# Fitting a minibinder to cytochrome c

One histidine stood out at this site: the one that closes the Cys-X-X-Cys-His heme-attachment motif. It belonged to our target, cytochrome c from an Oceanospirillaceae bacterium, and we can follow an 81-residue minibinder as it was mutated against that surface.

The target: MMIHTIKHTMALTLMLLGLASAASVSAHDGASGVVKTRKDAMADMADAMKAMAKVVKGKTAYAPQLFIDNGTTIVGHSAMLVDLFPAGSKQGKSEAKQLIWQQWDDFVTLAQRTETAAQGLVDMAQQGSELRPLKKQFAKLGGSCKACHQDYRQKK

The starting binder: LSERIIGAAAALRGDDADADDAVLSIFLPPEDMRQVRRLGRRLRRARPRMSPRERRRLRRLADETFDELSDEFFGAPPEAF

Predicted starting complex, target first:
Amino acid sequence: MMIHTIKHTMALTLMLLGLASAASVSAHDGASGVVKTRKDAMADMADAMKAMAKVVKGKTAYAPQLFIDNGTTIVGHSAMLVDLFPAGSKQGKSEAKQLIWQQWDDFVTLAQRTETAAQGLVDMAQQGSELRPLKKQFAKLGGSCKACHQDYRQKK
Amino acid sequence: LSERIIGAAAALRGDDADADDAVLSIFLPPEDMRQVRRLGRRLRRARPRMSPRERRRLRRLADETFDELSDEFFGAPPEAF
């Protein structure tokens, strides 16, 4: 009974490990590696912020779904952000300051602040917030981006 | 006095001024924001005496300035990341 159960578990585990290994190789398509991945994540977040900024200034009509969708994009990227900065990943002309890895706990805290501010924006939009309070939450989110960039992005 | 400071100051409006200040503070350093706030108060006091043409010109400058500031800050991601 137990010996037969162990055989099936071992076979299933090997299949899952094989599948996960194949997925990992596909996810690492060989470009700049993690540096390219974090640049793409920052581009996605920047595009999300720009889309919301058009509503905040009154250029685009207020639609709560726009903040839900774009805020969720930022939540997802900021939740995974620290995984994109492994030790030793400052390469070439990357603008990432070495200070990130010297002050890792503070860097993690700022990433969590960004995630929390983005989730707060999503929650407010889902609850039918008026645009004025949503503007203030957008500014809080933008301020967390600014804080991280000031401490950990090398100026040109 | 640069057009960026004038345009940002024109973007500070009435009851939303503190929310608009918070948003502009994303894009601008503190020394520029001090000038923006000071000029914003002057523009708000002058606005009742402005012609409709002058008000439209300031609104266009405010909109253009906001777009420039947001595009510079949220534009192509920096090489740092």
């Amino acid at each position: 009974m137990m010996i037969h159960t162990i055989k099936h578990t071992m076979a299933l585990t090997l299949m899952l490990l094989g599948l996960a290994s194949a997925a990992s190789v596909s996810a690492h398509d060989g470009a700049s590696g993690v540096v390219k991945t974090r640049k793409d994540a920052m581009a996605d977040m920047a595009d999300a912020m720009k889309a919301m900024a058009k509503v905040v200034k009154g250029k685009t009509a207020y639609a709560p779904q726009l903040f839900i969708d774009n805020g969720t994009t930022i939540v997802g990227h900021s939740a995974m952000l620290v995984d994109l900065f492994p030790a030793g990943s400052k390469q070439g002309k990357s603008e990432a300051k070495q200070l990130i890895w010297q002050q890792w706990d503070d860097f993690v805290t700022l990433a969590q602040r960004t995630e929390t501010a983005a989730q707060g924006l999503v929650d407010m939009a889902q609850q039918g917030s008026e645009l004025r309070p949503l503007k203030k939450q957008f500014a809080k989110l933008g301020g967390s981006c600014k804080a991280c960039h000031q401490d950990y992005r090398q100026k040109k | 006095l640069s057009e960026r400071i004038i345009g940002a100051a024109a973007a500070l409006r009435g009851d939303d001024a503190d929310a608009d200040d918070a948003v502009l503070s994303i894009f601008l350093p503190p020394e520029d924001m001090r000038q923006v706030r000071r000029l914003g108060r002057r523009l708000r006091r002058a606005r009742p005496r402005m012609s409709p043409r002058e008000r439209r010109r300031l609104r266009r400058l405010a909109d253009e300035t906001f777009d420039e500031l947001s595009d510079e800050f949220f534009g192509a991601p920096p090489e740092a990341f």

Every structure and verdict here came from computation, and no affinity was measured.

In the starting model, the binder's helix 2 lay against target Lys135, Phe138 and their neighbours. Helix 4 ran past target Met49, Lys50 and Lys57, and the binder's terminal Phe81 reached that histidine, His149. At each step, a script mutated the parent sequence, meaning the best binder so far.

## Helix 4 and the target's lysines

The first step combined p.Phe74Asp and p.Glu79Val in helix 4. Phe74 had rested on target Met49, Lys50 and Phe138, while Glu79 had made a salt bridge to target Lys39 and a backbone hydrogen bond to target Glu95. The variant ranked far lower and was discarded. Asp74 found no steady partner, and Val79 only grazed target Glu95. Putting a charge on a hydrophobic patch was probably costly, though either mutation could have contributed.

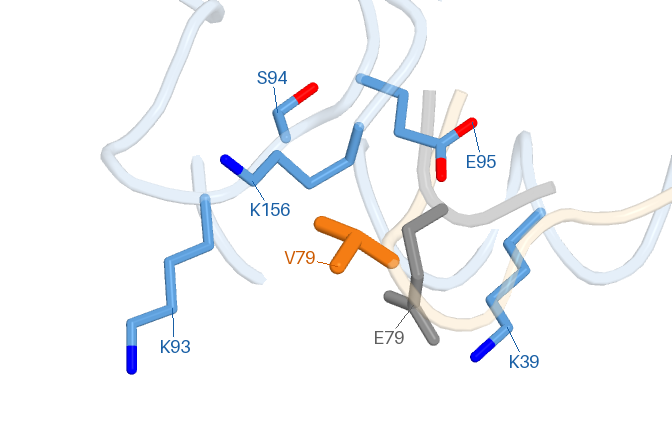
Here is p.Glu79Val, with the old side chain gray, the new one orange, and target residues including Lys39 and Glu95 blue. Throughout, dashed lines are the polar contacts of just the one model drawn; the description keeps to bonds found in a majority of the models.

Next came p.Ser25Ala in helix 2 and p.Ser70Ala in helix 4. Ser25 had a backbone hydrogen bond to target Lys146, and Ser70 had no regular contact. Predicted binding was essentially unchanged, so the parent sequence stayed. Ala25 kept the bond, which apparently needed no serine hydroxyl, and Ala70 merely brushed target Lys50.

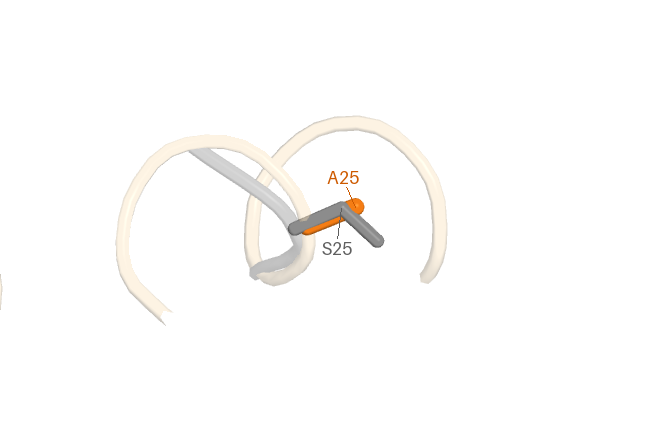
The mutation p.Ser25Ala, with no target residue near enough to draw.

The third step paired p.Asp16Glu, in the loop before helix 2, with p.Gly75Asp in helix 4. Asp16 had formed salt bridges with target Arg132 and Lys135, while Gly75 had scarcely reached target Lys50. This design ranked higher and became the parent sequence. Glu16 kept only the bridge to target Lys135, and Asp75 packed against target Lys50 and paired with its charge. That pairing may have outweighed the losses, which included binder Glu79's bridge to target Lys39, but the mutations were not separated here.

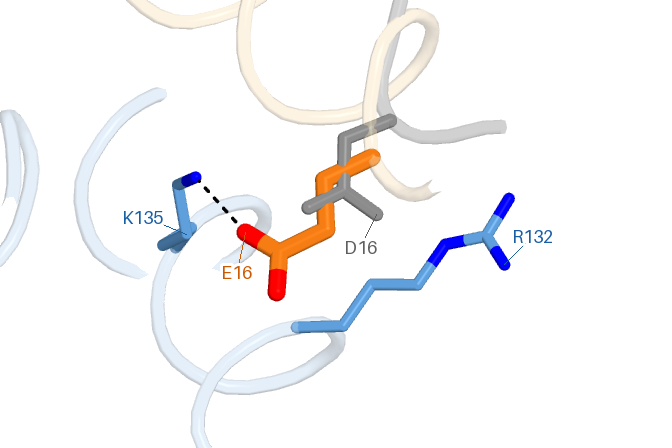
The mutation p.Asp16Glu beside target Arg132 and Lys135.

## The binder's tail and the loops flanking helix 2

At the end of helix 4, p.Ala80Gly removed a methyl group from a residue in faint contact with target Glu95, Ala96 and Arg153. The ranking hardly moved, and alanine was retained. Gly80 skimmed target Ser94, Glu95 and Ala96, seemingly trading one marginal fit for another.

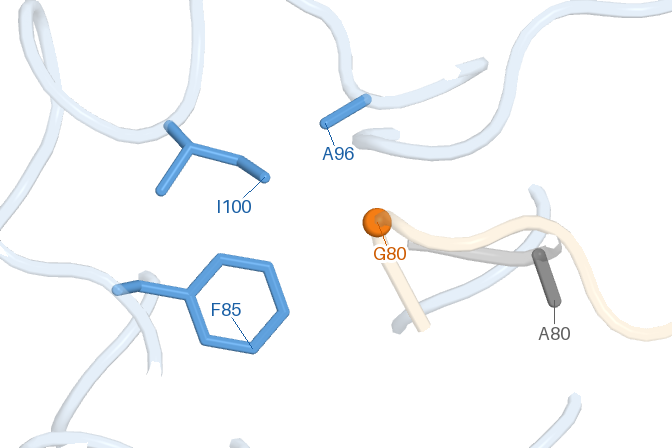
The mutation p.Ala80Gly near target Phe85, Ala96 and Ile100, with the old binder overlaid on the new pose.

Back in the loop, step five joined p.Asp15Val with p.Glu16Asp. Asp15 had a backbone hydrogen bond to target Arg132, and Glu16 had its bridge to target Lys135. The result was expected to be a weaker binder and was dropped. Both interactions survived, and Asp16 added packing on target Arg132, so the contacts did not explain the decline. Losing a negative charge near a basic surface was one possibility.

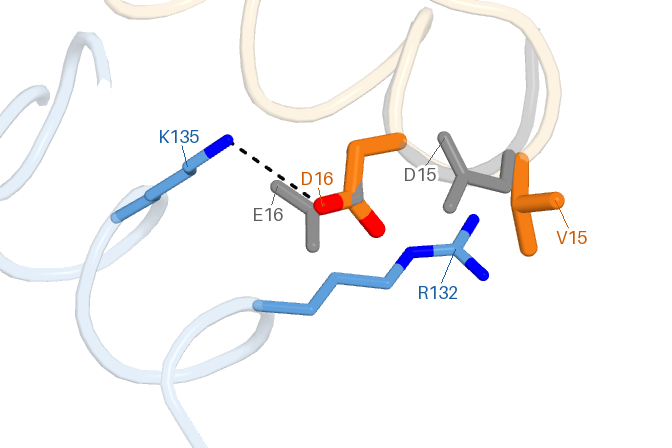
The mutations p.Asp15Val and p.Glu16Asp with target Arg132 and Lys135.

In the loop after helix 2, p.Leu28Asp changed a residue whose backbone had hydrogen-bonded to target Lys146. Predicted binding was sharply reduced, and leucine stayed. The variant could not be placed on the target with confidence. An acid near a lysine might have sounded attractive, but perhaps leucine had supported the shape of the loop.

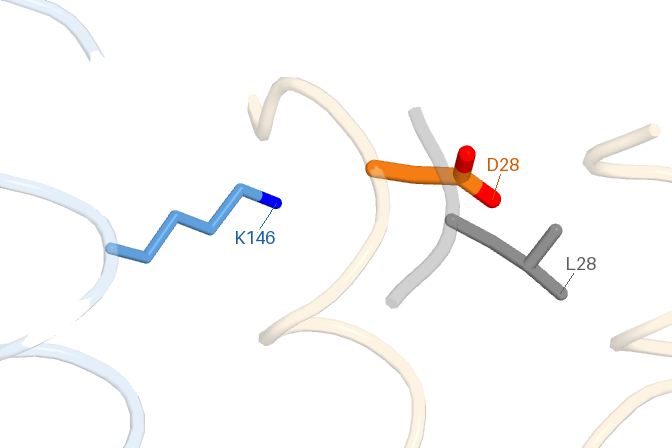
The mutation p.Leu28Asp and target Lys146.

## Around the heme-attachment motif

Step seven brought p.Arg13His, in the loop before helix 2, and p.Pro77Leu in helix 4. Arg13 had sat near the like charge of target Lys135, and Pro77 had lightly touched target Glu95 and Arg153. Together they were predicted to stabilize the complex, and both were carried forward. His13 had no steady contact, while Leu77 settled against target Ala46 and His149. Less repulsion, more hydrophobic packing, or both could have been responsible.

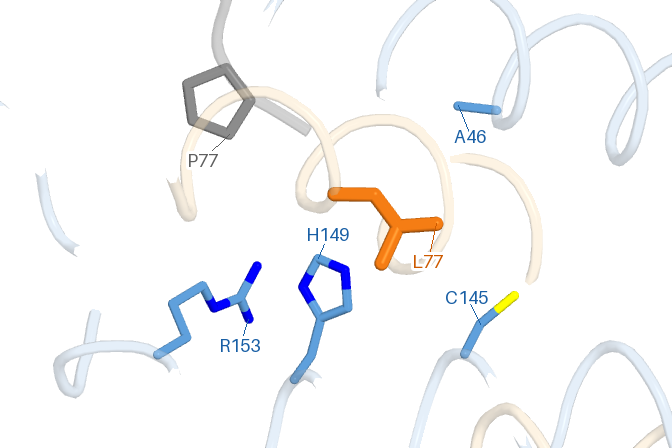
The mutation p.Pro77Leu among target Ala46, Cys145, His149 and Arg153, with the old binder overlaid on the new pose.

Then helix 4 received p.Phe73Asn and p.Ala80Glu. Phe73 had lain against target Cys145 and Lys146, and Ala80 against target Arg153. This pair ranked far below the parent sequence and was set aside. Asn73 lost steady contact, Glu80 only grazed target Glu95 and Ala96, and contacts shifted elsewhere, with binder Val23 leaving target Phe138. A small polar amide probably could not replace the ring, although the glutamate may have shared the blame.

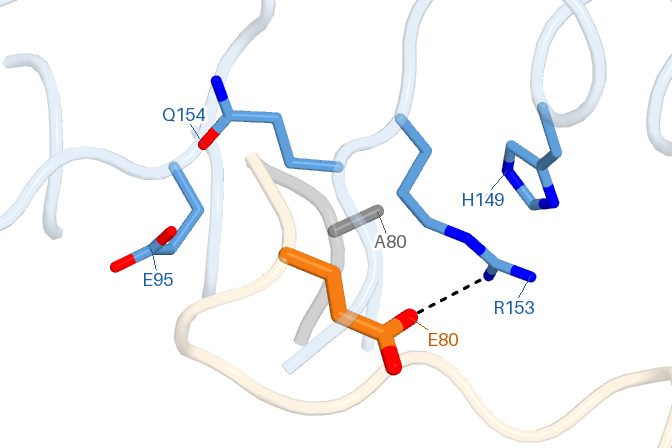
The mutation p.Ala80Glu near target Glu95, His149, Arg153 and Gln154.

## Helix 1 and the following loop

In helix 1, p.Gly7Leu altered a position with no lasting target contact. Predicted binding was reduced, so glycine remained. Leu7 made no steady contact either, but binder Asp63 lost its backbone hydrogen bond to target Lys57. The added bulk may have acted indirectly, by disturbing the binder's own packing.

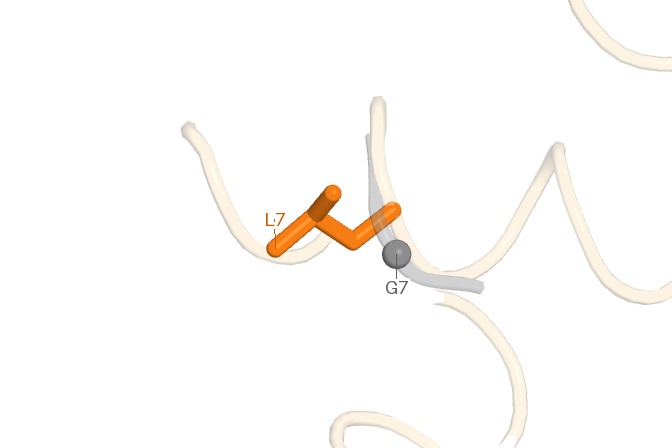
The mutation p.Gly7Leu, with no target residue within drawing range.

Step ten tried p.Glu16Asp alone, where Glu16 had leaned on target Arg132 and bridged to target Lys135. It ranked about level and was not adopted. Asp16 made the same contacts, so either acid seemed to serve. In hindsight, that pointed to p.Gly75Asp for the third step's gain and p.Asp15Val for the fifth step's loss, although the parent sequence had since changed.

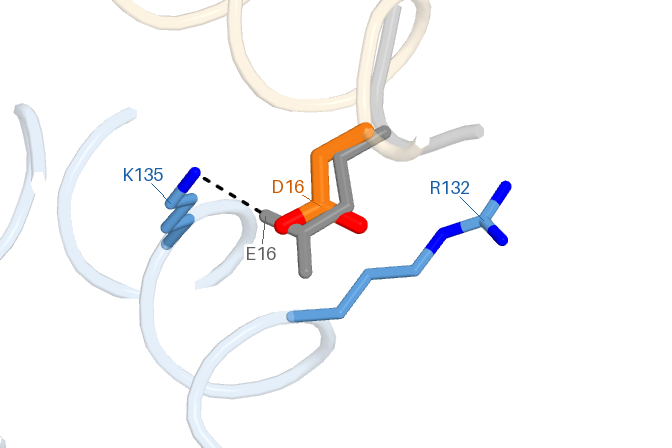
The mutation p.Glu16Asp facing target Arg132 and Lys135.

## Along the face of helix 4

The next mutations were p.Phe66Tyr and p.Pro78Leu. Phe66 had packed against target Ala53 and Lys57, and Pro78 against target Met42 and Ala43. The variant was expected to be a much weaker binder and was rejected. No reliable pose emerged, leaving no contacts to interpret. The added hydroxyl might have been hard to bury, or proline's compact ring might have mattered to the local shape.

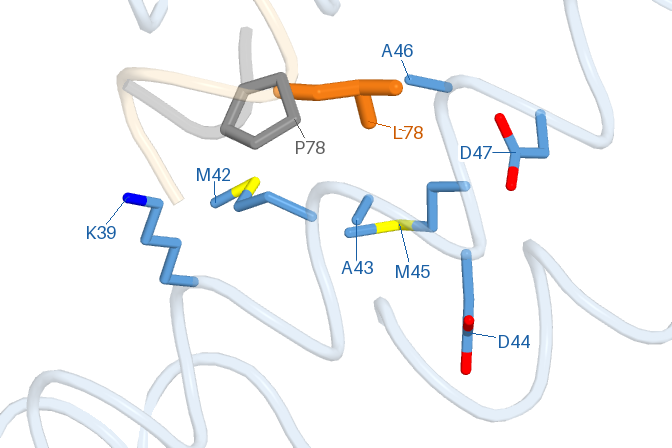
The mutation p.Pro78Leu near target Met42, Ala43 and Ala46, with the variant overlaid on the earlier pose.

With p.Phe74Lys and p.Pro78Glu, the residues replaced had touched target Met49 and Lys50, and target Met42 and Ala43, respectively. The pair was predicted to destabilize the complex severely and went no further. Again the binder's placement was uncertain. Both mutations put charges where nonpolar rings had packed, which plausibly carried a high cost in shedding water.

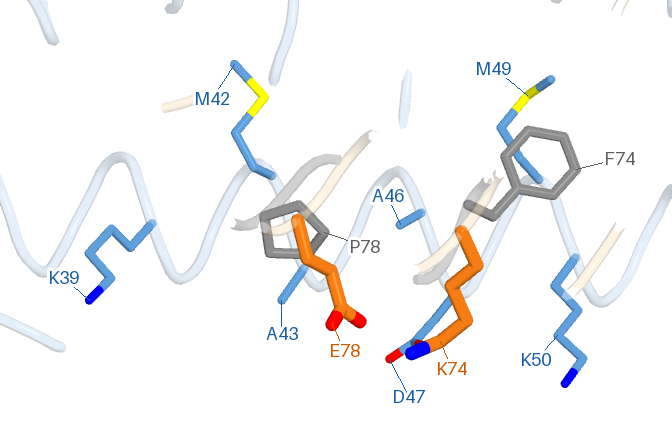
The mutations p.Phe74Lys and p.Pro78Glu with target residues including Met42, Ala43, Met49 and Lys50.

Step thirteen revisited p.Ala80Gly, with Ala80 now resting on target Arg153. Predicted binding was about the same, and the parent sequence stood. Gly80 made backbone hydrogen bonds to target Glu95 and Ala96, but binder Glu79 came close to the like charge of that glutamate. The gains and losses may have cancelled.

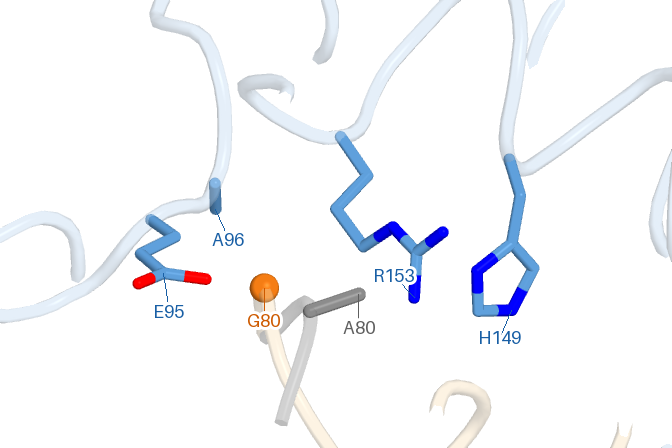
The mutation p.Ala80Gly among target Glu95, Ala96, His149 and Arg153.

## The loop after helix 1 and the middle of helix 4

The loop mutation p.Leu12Arg replaced a residue that had no steady partner on the target. Predicted binding was improved, and this became the parent sequence. Arg12 had no steady partner either, but binder His13 now packed against target Gly58 and Lys59, and binder Asp15 formed a salt bridge with that lysine. The benefit likely came from repositioning the loop, despite the loss of binder Asp63's hydrogen bond to target Lys57.

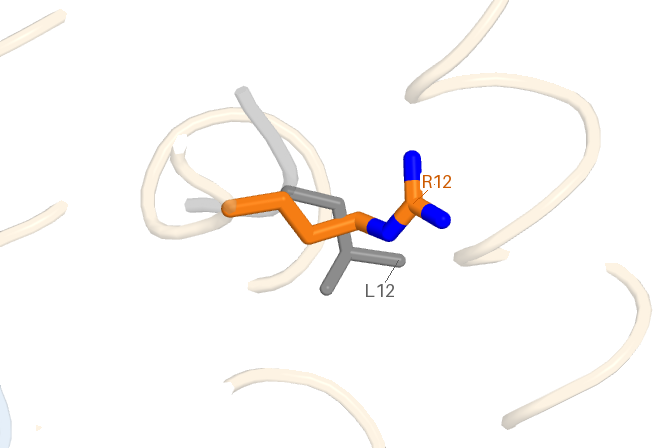
The mutation p.Leu12Arg, with no target residue close enough to show.

Two conservative mutations followed in helix 4, p.Asp71Glu and p.Phe74Leu. Asp71 had brushed target Lys50 and Lys54, while Phe74 had covered target Ala46, Met49 and Lys50. The design ranked much lower and was not kept. Glu71 had no steady contact, Leu74 held only target Met49 and Lys50, and the loop's contacts with target Gly58 and Lys59 disappeared. Hydrophobicity alone may not have been enough at binder position 74, though leucine was never tested by itself.

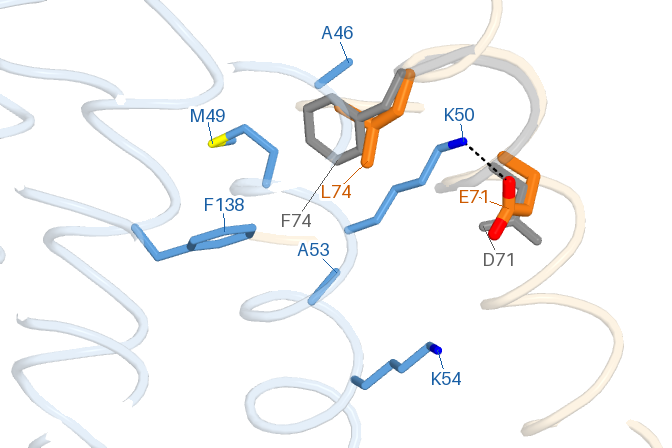
The mutations p.Asp71Glu and p.Phe74Leu with target residues including Ala46, Met49, Lys50 and Lys54.

## Helix 2 and the end of helix 4

Step sixteen coupled p.Asp20Arg in helix 2 with p.Ala76Met in helix 4. Asp20 had a salt bridge to target Lys135, and Ala76 had just reached target His149 and Arg153. Predicted binding was greatly reduced, and neither mutation was retained. Arg20 now set a positive charge beside target Lys135. Met76 packed on target Arg153, but the loop let go of target Gly58 and Lys59. Turning attraction into repulsion was a likely cause, though not an isolated one.

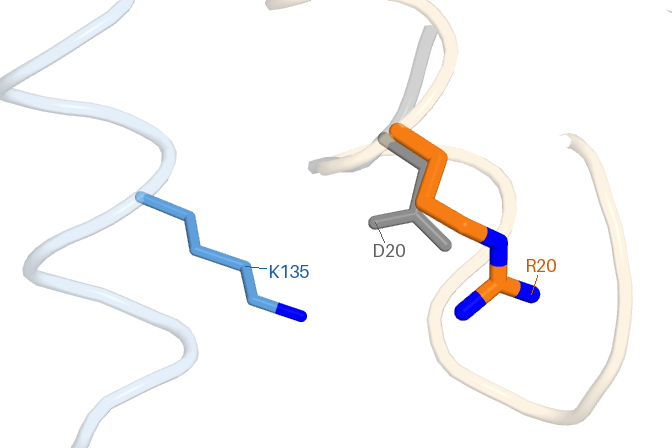
The mutation p.Asp20Arg beside target Lys135.

In the same two helices, p.Ala19Phe and p.Ala80Met enlarged two small residues. Ala19 had nestled against target Lys135 and Lys136, and Ala80 against target His149 and Arg153. A far weaker binder was expected, and the parent sequence stayed. Phe19 lay on target Arg132 and Lys136, and Met80 added target Cys148 to its partners, yet the loop again lost target Gly58 and Lys59. Extra bulk at either position may have shifted the whole binder.

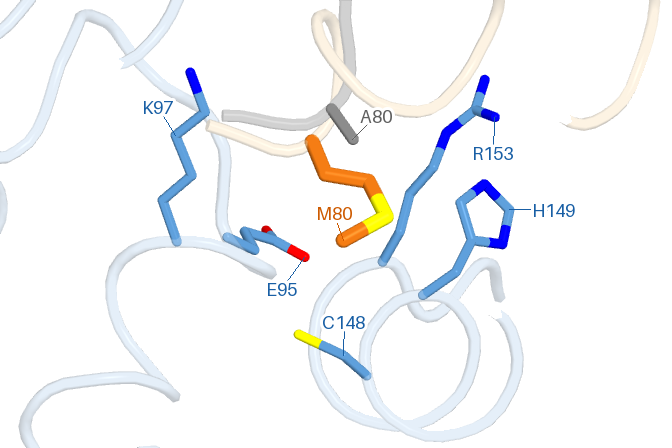
The mutation p.Ala80Met near target residues including Cys148, His149 and Arg153.

## The whole interface

The best design was the one from step fourteen, carrying p.Leu12Arg, p.Arg13His, p.Asp16Glu, p.Gly75Asp and p.Pro77Leu. It ranked far higher than the start, and its interface was predicted with confidence.

Its sequence: LSERIIGAAAARHGDEADADDAVLSIFLPPEDMRQVRRLGRRLRRARPRMSPRERRRLRRLADETFDELSDEFFDALPEAF

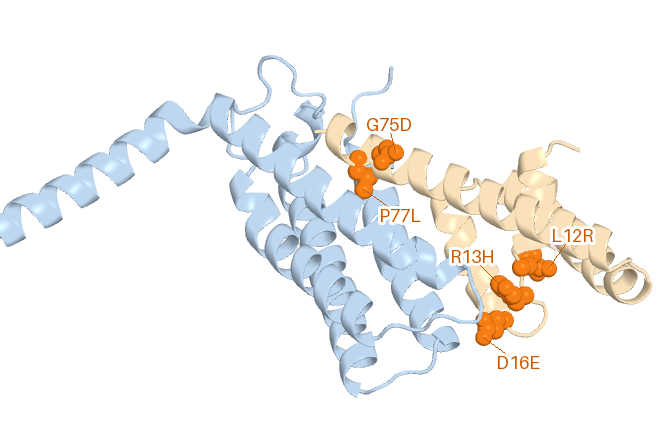
The final complex, with the target pale blue, the binder pale orange, and side chains that differ from the start as orange spheres.

So what did this target want? The predictions favored acids facing its basic residues: binder Glu16, Asp18 and Asp20 at target Arg132, Lys135 and Lys136, and binder Asp15, Asp67 and Asp75 at target Lys59, Lys57 and Lys50, respectively. Either acid suited binder position 16, and Arg12 seemed to help by arranging its loop.

They also favored large nonpolar side chains along helix 4. Binder Phe66 met target Ala53, binder Phe73 met target Cys145, and binder Phe74 met target Met49, while the binder's Leu77, Pro78 and Phe81 covered the area around target Met42 and His149. Binder Val23 and Ile26, never mutated, packed on target Phe138. Binder position 80 accepted either alanine or glycine.

The predictions disfavored aspartate at binder position 28 and leucine at 7. On the less certain evidence of paired mutations, they also argued against replacing the helix 4 phenylalanines or Pro78, enlarging binder Ala19 and Ala80, or pointing a positive charge at target Lys135.